Designing an antibody Fv against a Campylobacter concisus periplasmic protein

The target is a periplasmic protein from Campylobacter concisus, and the sequence used here may be just one domain of it.

Target sequence: MKKVLLFLAVIALNVSAVTSEEVEKSWDNMVNAMAEMRPVYTMKYANELRNQCLKGENCLACEKFIKIPIAAAGLAKFSDSKLGTKLLGMVESYANKIYDHGCHKIGCKAICDLAK

The site is mostly helical, with a stretch from Trp27 to Tyr45 and another from Lys67 to Asp80. Met37, Arg38 and Phe78 lie in loops. The binder is an antibody Fv, made of the variable domains of a heavy chain (HC) and a light chain (LC), each with three complementarity-determining loops, or CDRs.

Starting design: VH: QVQLQQSDAELVKPGASVKISCKASGYTITNYFIHWVKQKPEQGLEWIGYIYLKLGIVKYNEKFKGKATLTADKSSSTAYMQLNSLTSEDSAVYFCKMQGPGYWGQGTTLTVSS VL: DIVMTQSQKFMSTSLGNRVSVTCKASQNIEDGVAWFQQKPGQSPKTLIYSASTRASGVPDRFTGSGSGTDFTLTINNVQSEDLAEYFCQQKRQTPYTFGGGTKLEIK

A model of the two together, with the target as the first chain:
């Protein structure tokens, strides 16, 4: 019984624990794919950041996700690409969920400050 | 269409420094990743690094850390690469390039001669 | 560092033929490969990015294929102006390494 409870606790921690290194890696991969006009993988890594925020407790993931429009603005201007428009649309469509989770559920100061 | 104009060829002595410019005509350079590439005569291409001023990002190939410094000036829409402590191994053509499918500059030939 | 290998340093062909230039990555690079054409004394020109997307103004006789580690640039109906050196570059992760090049000659 103790080993099962410890095992379940370890599994629960690992499932909910997203590290800042993992977030930075997903961000770097997305920025790279975006800069090189690789839409399939740009969207893959943008979705990773969203999931790291919404399914975790690491504020950095939420902060990175809301910064995607800043990075994409240059690329949309560069090519008027459908990718830039698609990224902006994705971030906008999740804005309320990111705010509710990032600010109200996990207390990320930077996310709460967006309302100000 | 974006065009990249690089500064003229340079002939310099070992130990000197040089600053190569890359000007984008008609567009705001800070909105793009600007890459720098080295090509030695009859040899391959080496990626030096990139700069993206919009987010304050500069990345270097470790091989060129301390050798190259990448900067950009928003008001003149010009990217710069400074090469320090020059040796004959730095003699090459250096290109700037816009991100993705963008244009390459015409290249700047650097000759380091004792 | 990711090594990009172009095993054929030199290729020779005739006008109108099809040629394939290959590039192998030392690890999975997804679709993160670009192909460039360089003529003597000129800057490289981007032909293909994201493994298979042609750059603007590139003739449709240039096609790119592959994913993961094995990539191919195919030139159909080779023209005299295709006499050049062809390079691949991985753009998956820094440093963005280049292949050694393949020189195409037309006999």
């Amino acid at each position: 019984m103790k080993k099962v409870l410890l095992f379940l606790a370890v599994i629960a921690l690992n499932v909910s624990a997203v590290t800042s290194e993992e977030v930075e890696k997903s961000w770097d991969n997305m920025v790279n794919a975006m800069a090189e006009m690789r839409p399939v993988y740009t969207m893959k890594y943008a979705n990773e950041l969203r999931n790291q925020c919404l399914k975790g407790e690491n504020c950095l993931a939420c902060e990175k996700f809301i910064k995607i429009p800043i990075a994409a603005a240059g690329l949309a201007k560069f090519s008027d690409s459908k990718l830039g428009t698609k990224l902006l649309g994705m971030v906008e469509s999740y804005a309320n969920k990111i705010y509710d989770h990032g600010c109200h559920k996990i207390g990320c100061k930077a996310i709460c400050d967006l309302a100000k | 269409q974006v065009q990249l104009q690089q500064s003229d060829a340079e002939l310099v002595k070992p130990g000197a420094s040089v600053k190569i410019s890359c000007k984008a005509s008609g567009y705001t350079i800070t909105n793009y990743f600007i890459h720098w590439v080295k090509q030695k005569p009859e040899q391959g291409l080496e990626w030096i690094g990139y700069i993206y001023l919009k987010l304050g990002i500069v990345k270097y190939n470790e091989k060129f850390k301390g050798k190259a410094t990448l900067t950009a000036d928003k008001s003149s829409s010009t990217a710069y690469m400074q090469l320090n402590s020059l040796t004959s191994e730095d003699s090459a053509v250096y290109f700037c390039k816009m991100q993705g499918p963008g244009y390459w500059g015409q290249g700047t030939t650097l000759t380091v001669s004792s | 560092d990711i090594v990009m290998t172009q095993s054929q340093k030199f290729m020779s062909t005739s006008l109108g033929n099809r040629v394939s230039v290959t590039c192998k990555a030392s690890q999975n690079i997804e679709d993160g490969v670009a192909w460039f054409q360089q003529k003597p004394g000129q800057s490289p020109k981007t032909l293909i990015y994201s493994a298979s997307t042609r750059a603007s103004g590139v003739p449709d006789r240039f096609t790119g294929s592959g994913s993961g580690t094995d990539f191919t640039l195919t030139i159909n109906n080779v023209q005299s102006e295709d006499l050049a050196e062809y390079f691949c570059q991985q753009k998956r992760q820094t440093p963005y390494t280049f292949g050694g090049g393949t020189k195409l000659e037309i006999k």

Numbering runs sequentially along each chain and follows no antibody scheme. Binder residues carry HC or LC, and residues without a chain label belong to the target. Every structure and every effect on binding here comes from a computer model, and none is measured. Each trial is compared with the baseline, the best design up to that point, which at first is the starting design.

1. What happens when HC Leu55 to Lys is paired with LC Arg92 to Tyr? Predicted binding is reduced. In the baseline, HC Leu55 in CDR-H2 rests against Ala71, while LC Arg92 in CDR-L3 hydrogen-bonds to Asn29 and sits near the like charge of Arg38. Tyrosine removes that charge, but lysine brings one to a nonpolar contact. The model cannot place the variant reliably, so neither replacement can be singled out.

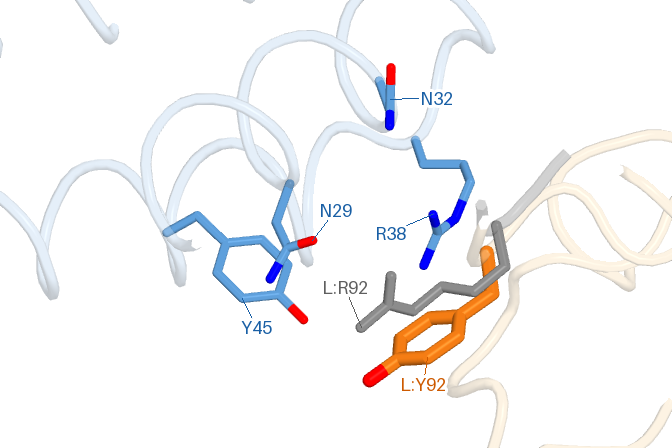
LC Arg92 to Tyr near Asn29, Asn32, Arg38 and Tyr45, with the old side chain in gray, the new one in orange and the target's residues in blue. Each close-up shows one of several predicted models, with close polar atoms joined by dashes; the text goes by what most predictions agree on, which may be fewer bonds.

2. How does CDR-H3 respond to HC Gly100 to Leu and HC Gly102 to Ser? The variant is expected to be a weaker binder. HC Gly100 only grazes Ala35 and Glu36, and HC Gly102 has no lasting contact with the target. No dependable complex emerges. Glycine allows close approach and unusual backbone angles, so added side chains may crowd the target or bend this short loop.

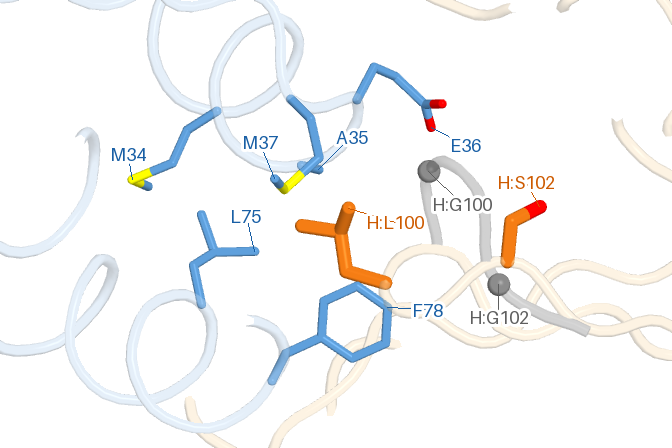
HC Gly100 to Leu and HC Gly102 to Ser, laid onto the baseline's pose near Ala35, Glu36, Met37 and Phe78.

3. What about HC Gly102 to Ala with LC Ser50 to Arg? Predicted affinity is much lower. LC Ser50 in CDR-L2 hydrogen-bonds to the backbone of Met37, and a long, positive arginine may fit poorly there, next to Arg38. Alanine could also disturb CDR-H3 without touching the target. Both ideas are inferences, since the variant's position is uncertain.

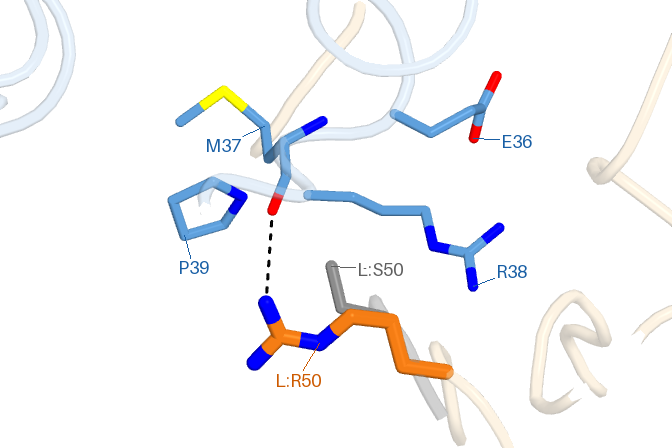
LC Ser50 to Arg beside Glu36, Met37, Arg38 and Pro39.

4. Does combining HC Asn31 to Asp with LC Tyr96 to His change anything? Predicted binding is essentially unchanged. HC Asn31 in CDR-H1 brushes Gly74, Leu75 and Lys77, whereas aspartate forms a salt bridge with Lys77. In CDR-L3, histidine gives up the tyrosine's hydrogen bond to Asn32 and lies against Glu36. Elsewhere, HC Phe33 reaches Met34, HC Leu55 reaches Trp27, and HC His35 hydrogen-bonds to Glu36. Gains and losses may cancel, and the starting design remains the baseline.

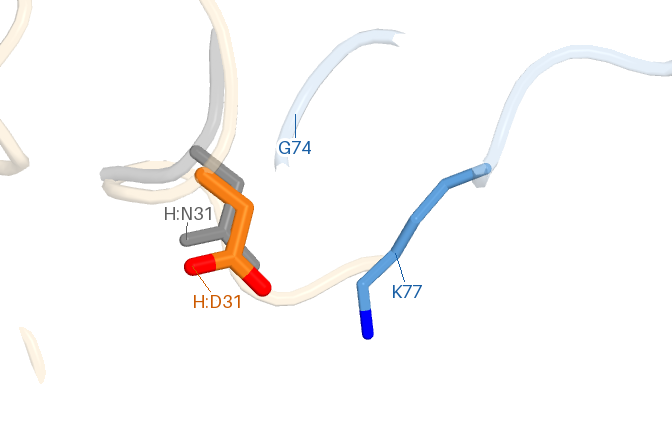
HC Asn31 to Asp near Gly74 and Lys77.

5. What is the effect of HC Gly100 to Lys together with LC Glu30 to Val? By the model, the variant is far less likely to bind. LC Glu30 in CDR-L1 forms a salt bridge with Arg38, leans on Tyr41 and hydrogen-bonds to Tyr45. Valine can supply neither polar interaction, and lysine may be too large for the glycine's place beside Ala35 and Glu36. The model finds no trustworthy arrangement for the pair.

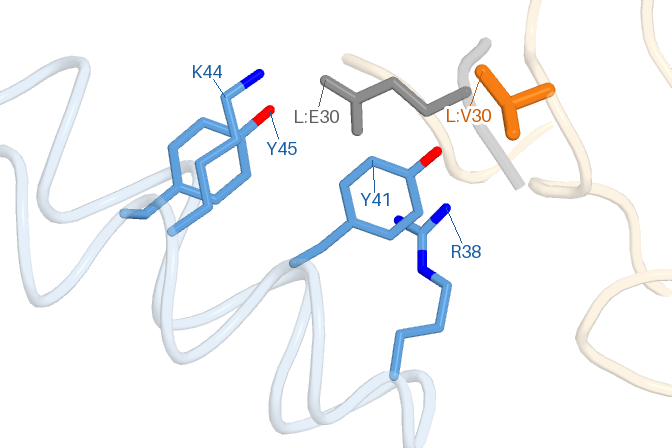
LC Glu30 to Val near Arg38, Tyr41 and Tyr45.

6. How do LC Gly32 to Asp and LC Ser50 to Tyr fare? The pair is computed to be strongly unfavorable. LC Gly32 in CDR-L1 skims Arg38, so an acid there might seem a natural partner. Yet both replacements add bulk near Met37 and Arg38, and tyrosine cannot easily copy the serine's short hydrogen bond to the backbone. Crowding is plausible, though the complex is too uncertain to show it.

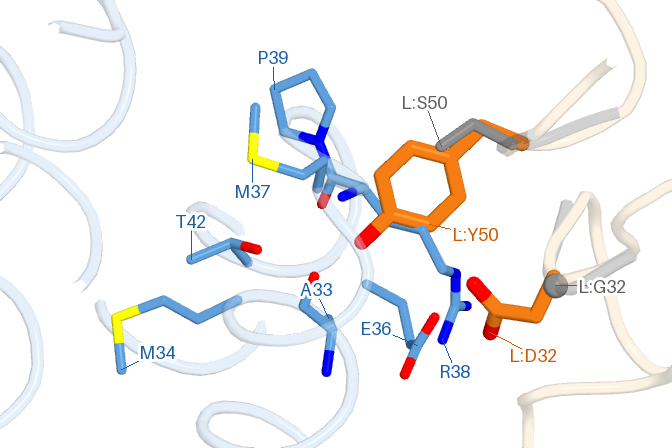
LC Ser50 to Tyr and LC Gly32 to Asp, laid onto the baseline's pose near Glu36, Met37, Arg38 and Pro39.

7. What follows from LC Asp31 to Glu and LC Arg92 to Asp? Predicted binding is sharply reduced, with no reliable placement on the target. LC Asp31 in CDR-L1 contacts Tyr41 and forms a salt bridge with Arg38, and glutamate keeps the charge but lengthens its reach. Aspartate at LC 92 removes a like charge near Arg38, but may be too short to bond with Asn29. Matching charges evidently does not suffice here.

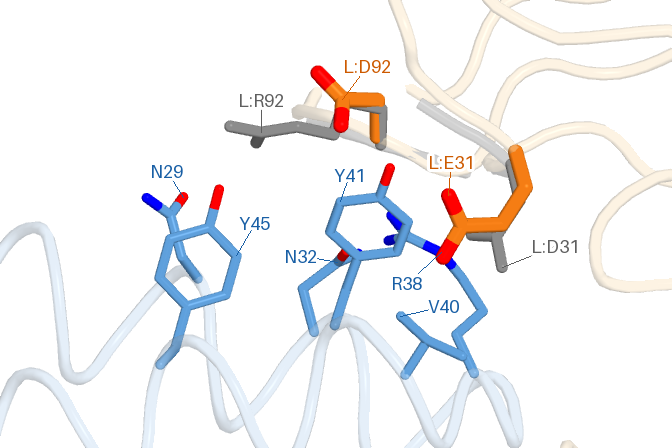
LC Arg92 to Asp and LC Asp31 to Glu, laid onto the baseline's pose near Asn29, Arg38, Tyr41 and Tyr45.

8. And if the replacements are LC Glu30 to Tyr and LC Tyr49 to Arg? A much weaker binder is expected. Tyrosine at LC 30 could in principle stack with Tyr41, but it cannot keep the salt bridge to Arg38. Framework residue LC Tyr49 lies against Met37, and arginine trades that ring for a positive charge. The model leaves the complex unresolved, and either change could be responsible.

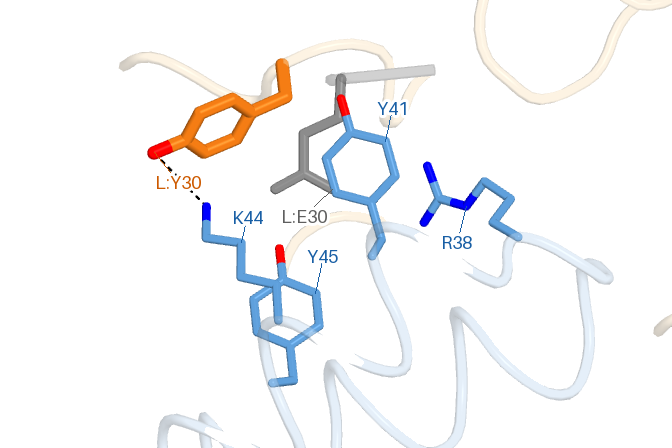
LC Glu30 to Tyr beside Arg38, Tyr41 and Tyr45.

9. Where do HC Asn31 to Gly and LC Glu30 to Leu lead? Predicted affinity is far lower, and the docking is uncertain. Glycine removes a side chain that has only slight contact around Gly74 and Lys77. Leucine roughly matches glutamate in size but offers no polar group to Arg38 or Tyr45. The lost acid seems the likelier cause, although it is not tested alone.

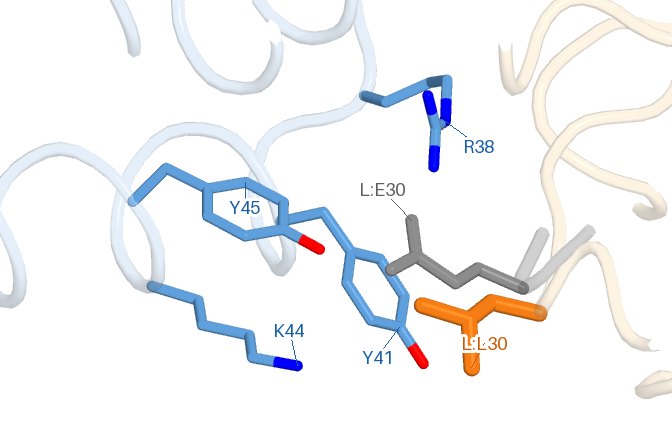
LC Glu30 to Leu, laid onto the baseline's pose near Arg38, Tyr41 and Tyr45.

10. What do LC Asp31 to Thr and LC Tyr49 to Phe do? They make binding much less likely, by the model. Phenylalanine retains a ring that could meet Met37, while threonine lacks the charge that pairs with Arg38. No credible complex is available to separate their effects. Glutamate also accompanies a loss in trial 7, so both the charge and the length of LC Asp31 may matter.

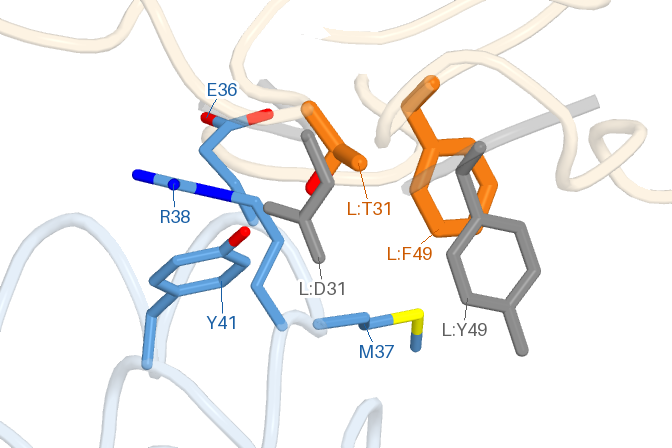
LC Asp31 to Thr and LC Tyr49 to Phe near Met37, Arg38 and Tyr41.

11. How does the design take HC Tyr32 to Lys with LC Gly32 to Ser? Predicted binding is greatly reduced. HC Tyr32 in CDR-H1 sets its ring against Phe78, and lysine replaces that aromatic surface with a positive charge near Lys77. Serine adds a side chain where glycine passes close to Arg38. Either could hurt, and the model settles on no clear binding mode.

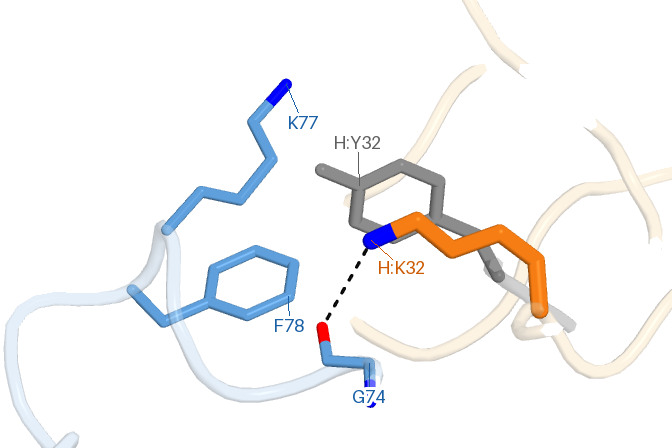
HC Tyr32 to Lys near Gly74, Lys77 and Phe78.

12. What comes of HC Gln99 to Gly and LC Tyr96 to Phe? The variant is expected to be a much stronger binder, and it becomes the baseline. Glycine in CDR-H3 gives up the glutamine's contact with Phe78 and only lightly meets Ala35 and Glu36. Phenylalanine rests against Asn32 instead of hydrogen-bonding to it. Meanwhile HC Tyr50 bonds to Asn32, HC His35 bonds to Glu36, HC Phe33 reaches Met34, and LC Arg92 is no longer close to Arg38. Trimming these side chains may let the Fv seat better, though the credit belongs to the pair.

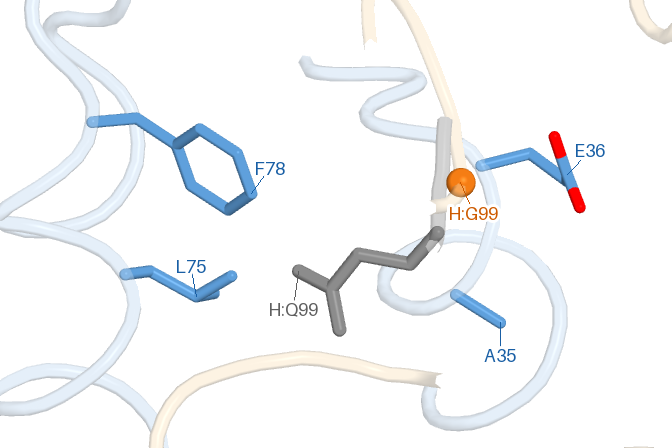
HC Gln99 to Gly near Ala35, Glu36, Leu75 and Phe78.

13. What happens with HC Lys59 to Asn and HC Gly99 to Arg? The combination is computed to be highly unfavorable, and its placement is unreliable. HC Lys59 in CDR-H2 forms a salt bridge with Asp28, which neutral asparagine cannot do. Arginine at HC 99 might in principle pair with Glu36, but it may overfill the space that glycine leaves open.

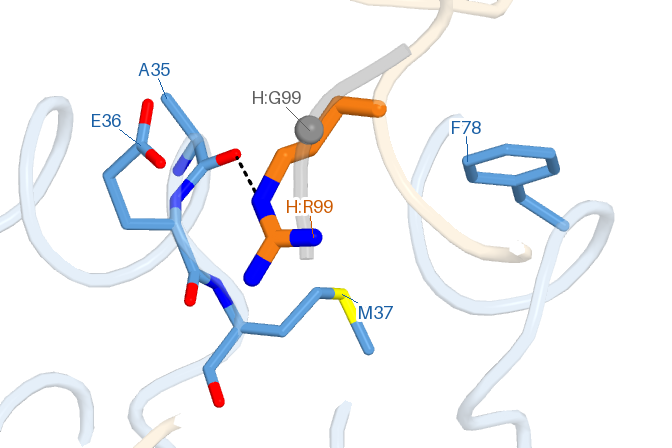
HC Gly99 to Arg near Ala35, Glu36, Met37 and Phe78.

14. How about LC Tyr49 to Ile with LC Phe96 to Tyr? Predicted affinity is much lower. Isoleucine still touches Met37, tyrosine regains its hydrogen bond to Asn32, and LC Asp31 gains contact with Arg38. However, LC Arg92 again approaches the like charge of Arg38, while HC Phe33, HC Leu55 and HC Ile57 lose their contacts with Met34, Ile70 and Val31, respectively. These LC changes appear to shift the whole interface at the expense of nonpolar HC contacts.

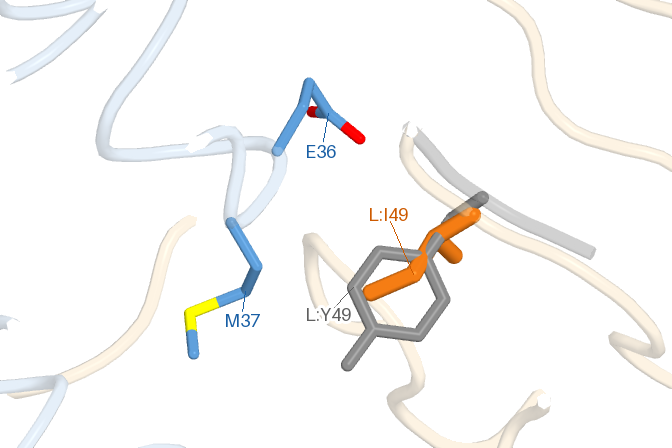
LC Tyr49 to Ile beside Glu36 and Met37.

15. What results from HC Gly99 to Asn and LC Glu30 to Tyr? The model rates this variant far less likely to bind and cannot position it with confidence. Asparagine puts a side chain back near Ala35 and Glu36, while tyrosine removes the acid that engages Arg38 and Tyr45. The same LC replacement accompanies a large loss in trial 8, so asparagine need not be the cause.

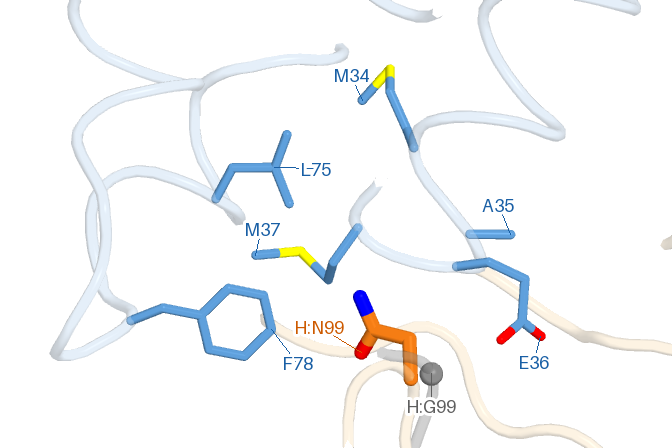
HC Gly99 to Asn near Ala35, Glu36, Leu75 and Phe78.

16. How do the neighboring HC Asn31 to Asp and HC Tyr32 to Phe behave together? Predicted binding is improved, and both are carried into the baseline. Aspartate keeps the contact with Gly74 and adds a salt bridge to Lys77, while phenylalanine preserves the aromatic contact with Phe78. HC His35 gains a hydrogen bond to the backbone of Ala35, and the LC Lys91 backbone gains one to Arg38. These gains seem to outweigh HC Lys54 nearing Lys77 and the loss of the LC Tyr49 and LC Ser50 contacts with Met37. The same salt bridge appears in trial 4 without a net gain, so it may not be the whole explanation.

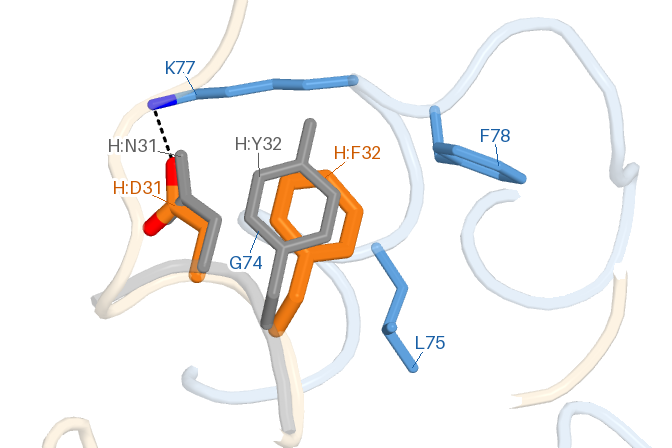
HC Asn31 to Asp and HC Tyr32 to Phe near Gly74, Leu75, Lys77 and Phe78.

17. What is the result of LC Glu30 to Asp with LC Phe96 to Tyr? This variant is expected to be a weaker binder. The shorter acid touches and hydrogen-bonds to Tyr41 but loses Arg38 and Tyr45, suggesting that reach matters as well as charge. Tyrosine stays against Glu36 and bonds to the backbone of Asn32. HC His35 and LC Arg92 gain some contact, but HC Lys59 loses its salt bridge to Asp28, HC Pro101 leaves Met37, and LC Asp31 leaves Tyr41.

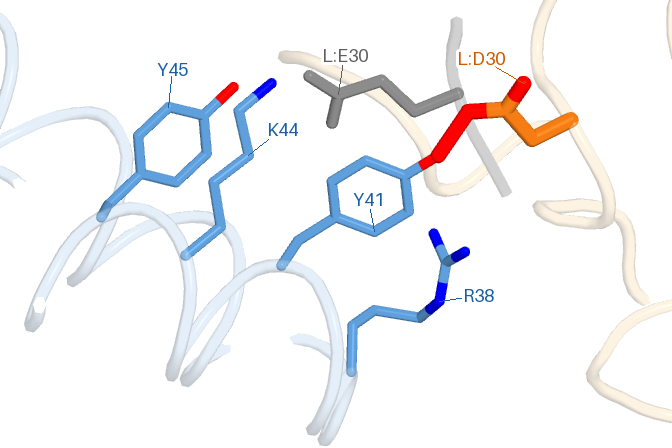
LC Glu30 to Asp near Arg38, Tyr41 and Tyr45.

18. What do HC Tyr50 to Val and LC Lys91 to Val bring? Predicted affinity is higher, and the variant becomes the baseline. HC Tyr50 in CDR-H2 bonds to Asn32 and touches Ala35, whereas valine makes no consistent contact. In CDR-L3, valine gives up the lysine's salt bridge with Glu36, but still lies against it and keeps the backbone hydrogen bond to Arg38. HC Lys97 now pairs with Glu36, HC His35 settles against Ala35, and HC Met98 meets Phe78. The smaller side chains may make room for these neighbors, though neither is tested alone.

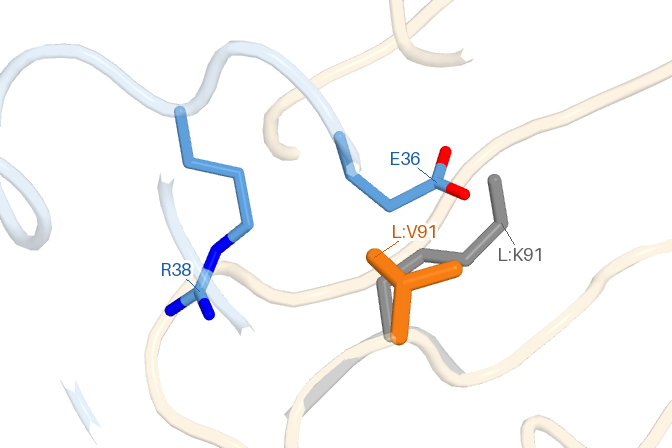
LC Lys91 to Val beside Glu36 and Arg38.

The design from trial 18 is the best overall. It is expected to be a much stronger binder than the starting design, and the model is confident about its interface. It carries HC Asn31 to Asp, HC Tyr32 to Phe, HC Tyr50 to Val, HC Gln99 to Gly, LC Lys91 to Val and LC Tyr96 to Phe.

Final design: VH: QVQLQQSDAELVKPGASVKISCKASGYTITDFFIHWVKQKPEQGLEWIGVIYLKLGIVKYNEKFKGKATLTADKSSSTAYMQLNSLTSEDSAVYFCKMGGPGYWGQGTTLTVSS VL: DIVMTQSQKFMSTSLGNRVSVTCKASQNIEDGVAWFQQKPGQSPKTLIYSASTRASGVPDRFTGSGSGTDFTLTINNVQSEDLAEYFCQQVRQTPFTFGGGTKLEIK

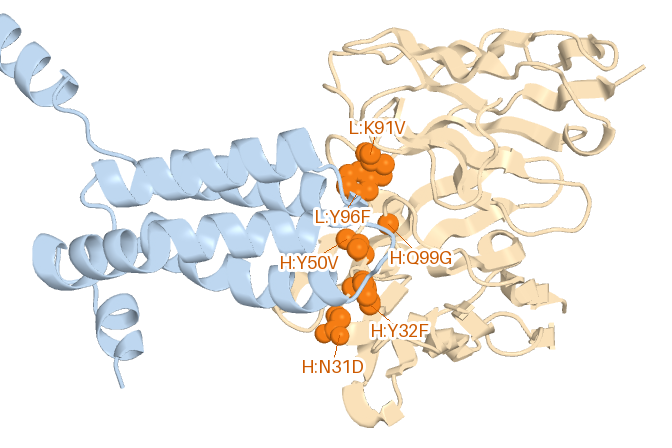
The whole final complex, with the target in pale blue, the binder in pale orange and the side chains that differ from the start as orange spheres.

What does this target want from a binder? Because every trial pairs its replacements, lessons about single positions remain inferences. The predictions favor well-placed charges, with LC Glu30 and LC Asp31 facing Arg38, HC Asp31 facing Lys77, HC Lys59 facing Asp28 and HC Lys97 facing Glu36. LC Arg92 adds hydrogen bonds to Asn29 and Tyr45. The predictions also favor aromatic and nonpolar cover, with HC Tyr27, HC Phe32, HC Met98 and HC Pro101 around Phe78, HC Phe33 over Val31, Met34 and Ala35, and HC Leu55 against Trp27 and Ile70.

Near Asn32, Ala35 and Glu36, the preferred designs have glycine at HC 99 and HC 100, valine at HC 50 and LC 91, and phenylalanine at LC 96, with HC His35 and the HC Gly100 backbone hydrogen-bonding to Glu36. The predictions argue against removing or resizing the CDR-L1 acids, enlarging the CDR-H3 glycines, LC Gly32 or LC Ser50, and putting positive charges at nonpolar contacts. They also suggest that a hydrogen bond or salt bridge is worth giving up when the rest of the interface fits better without it.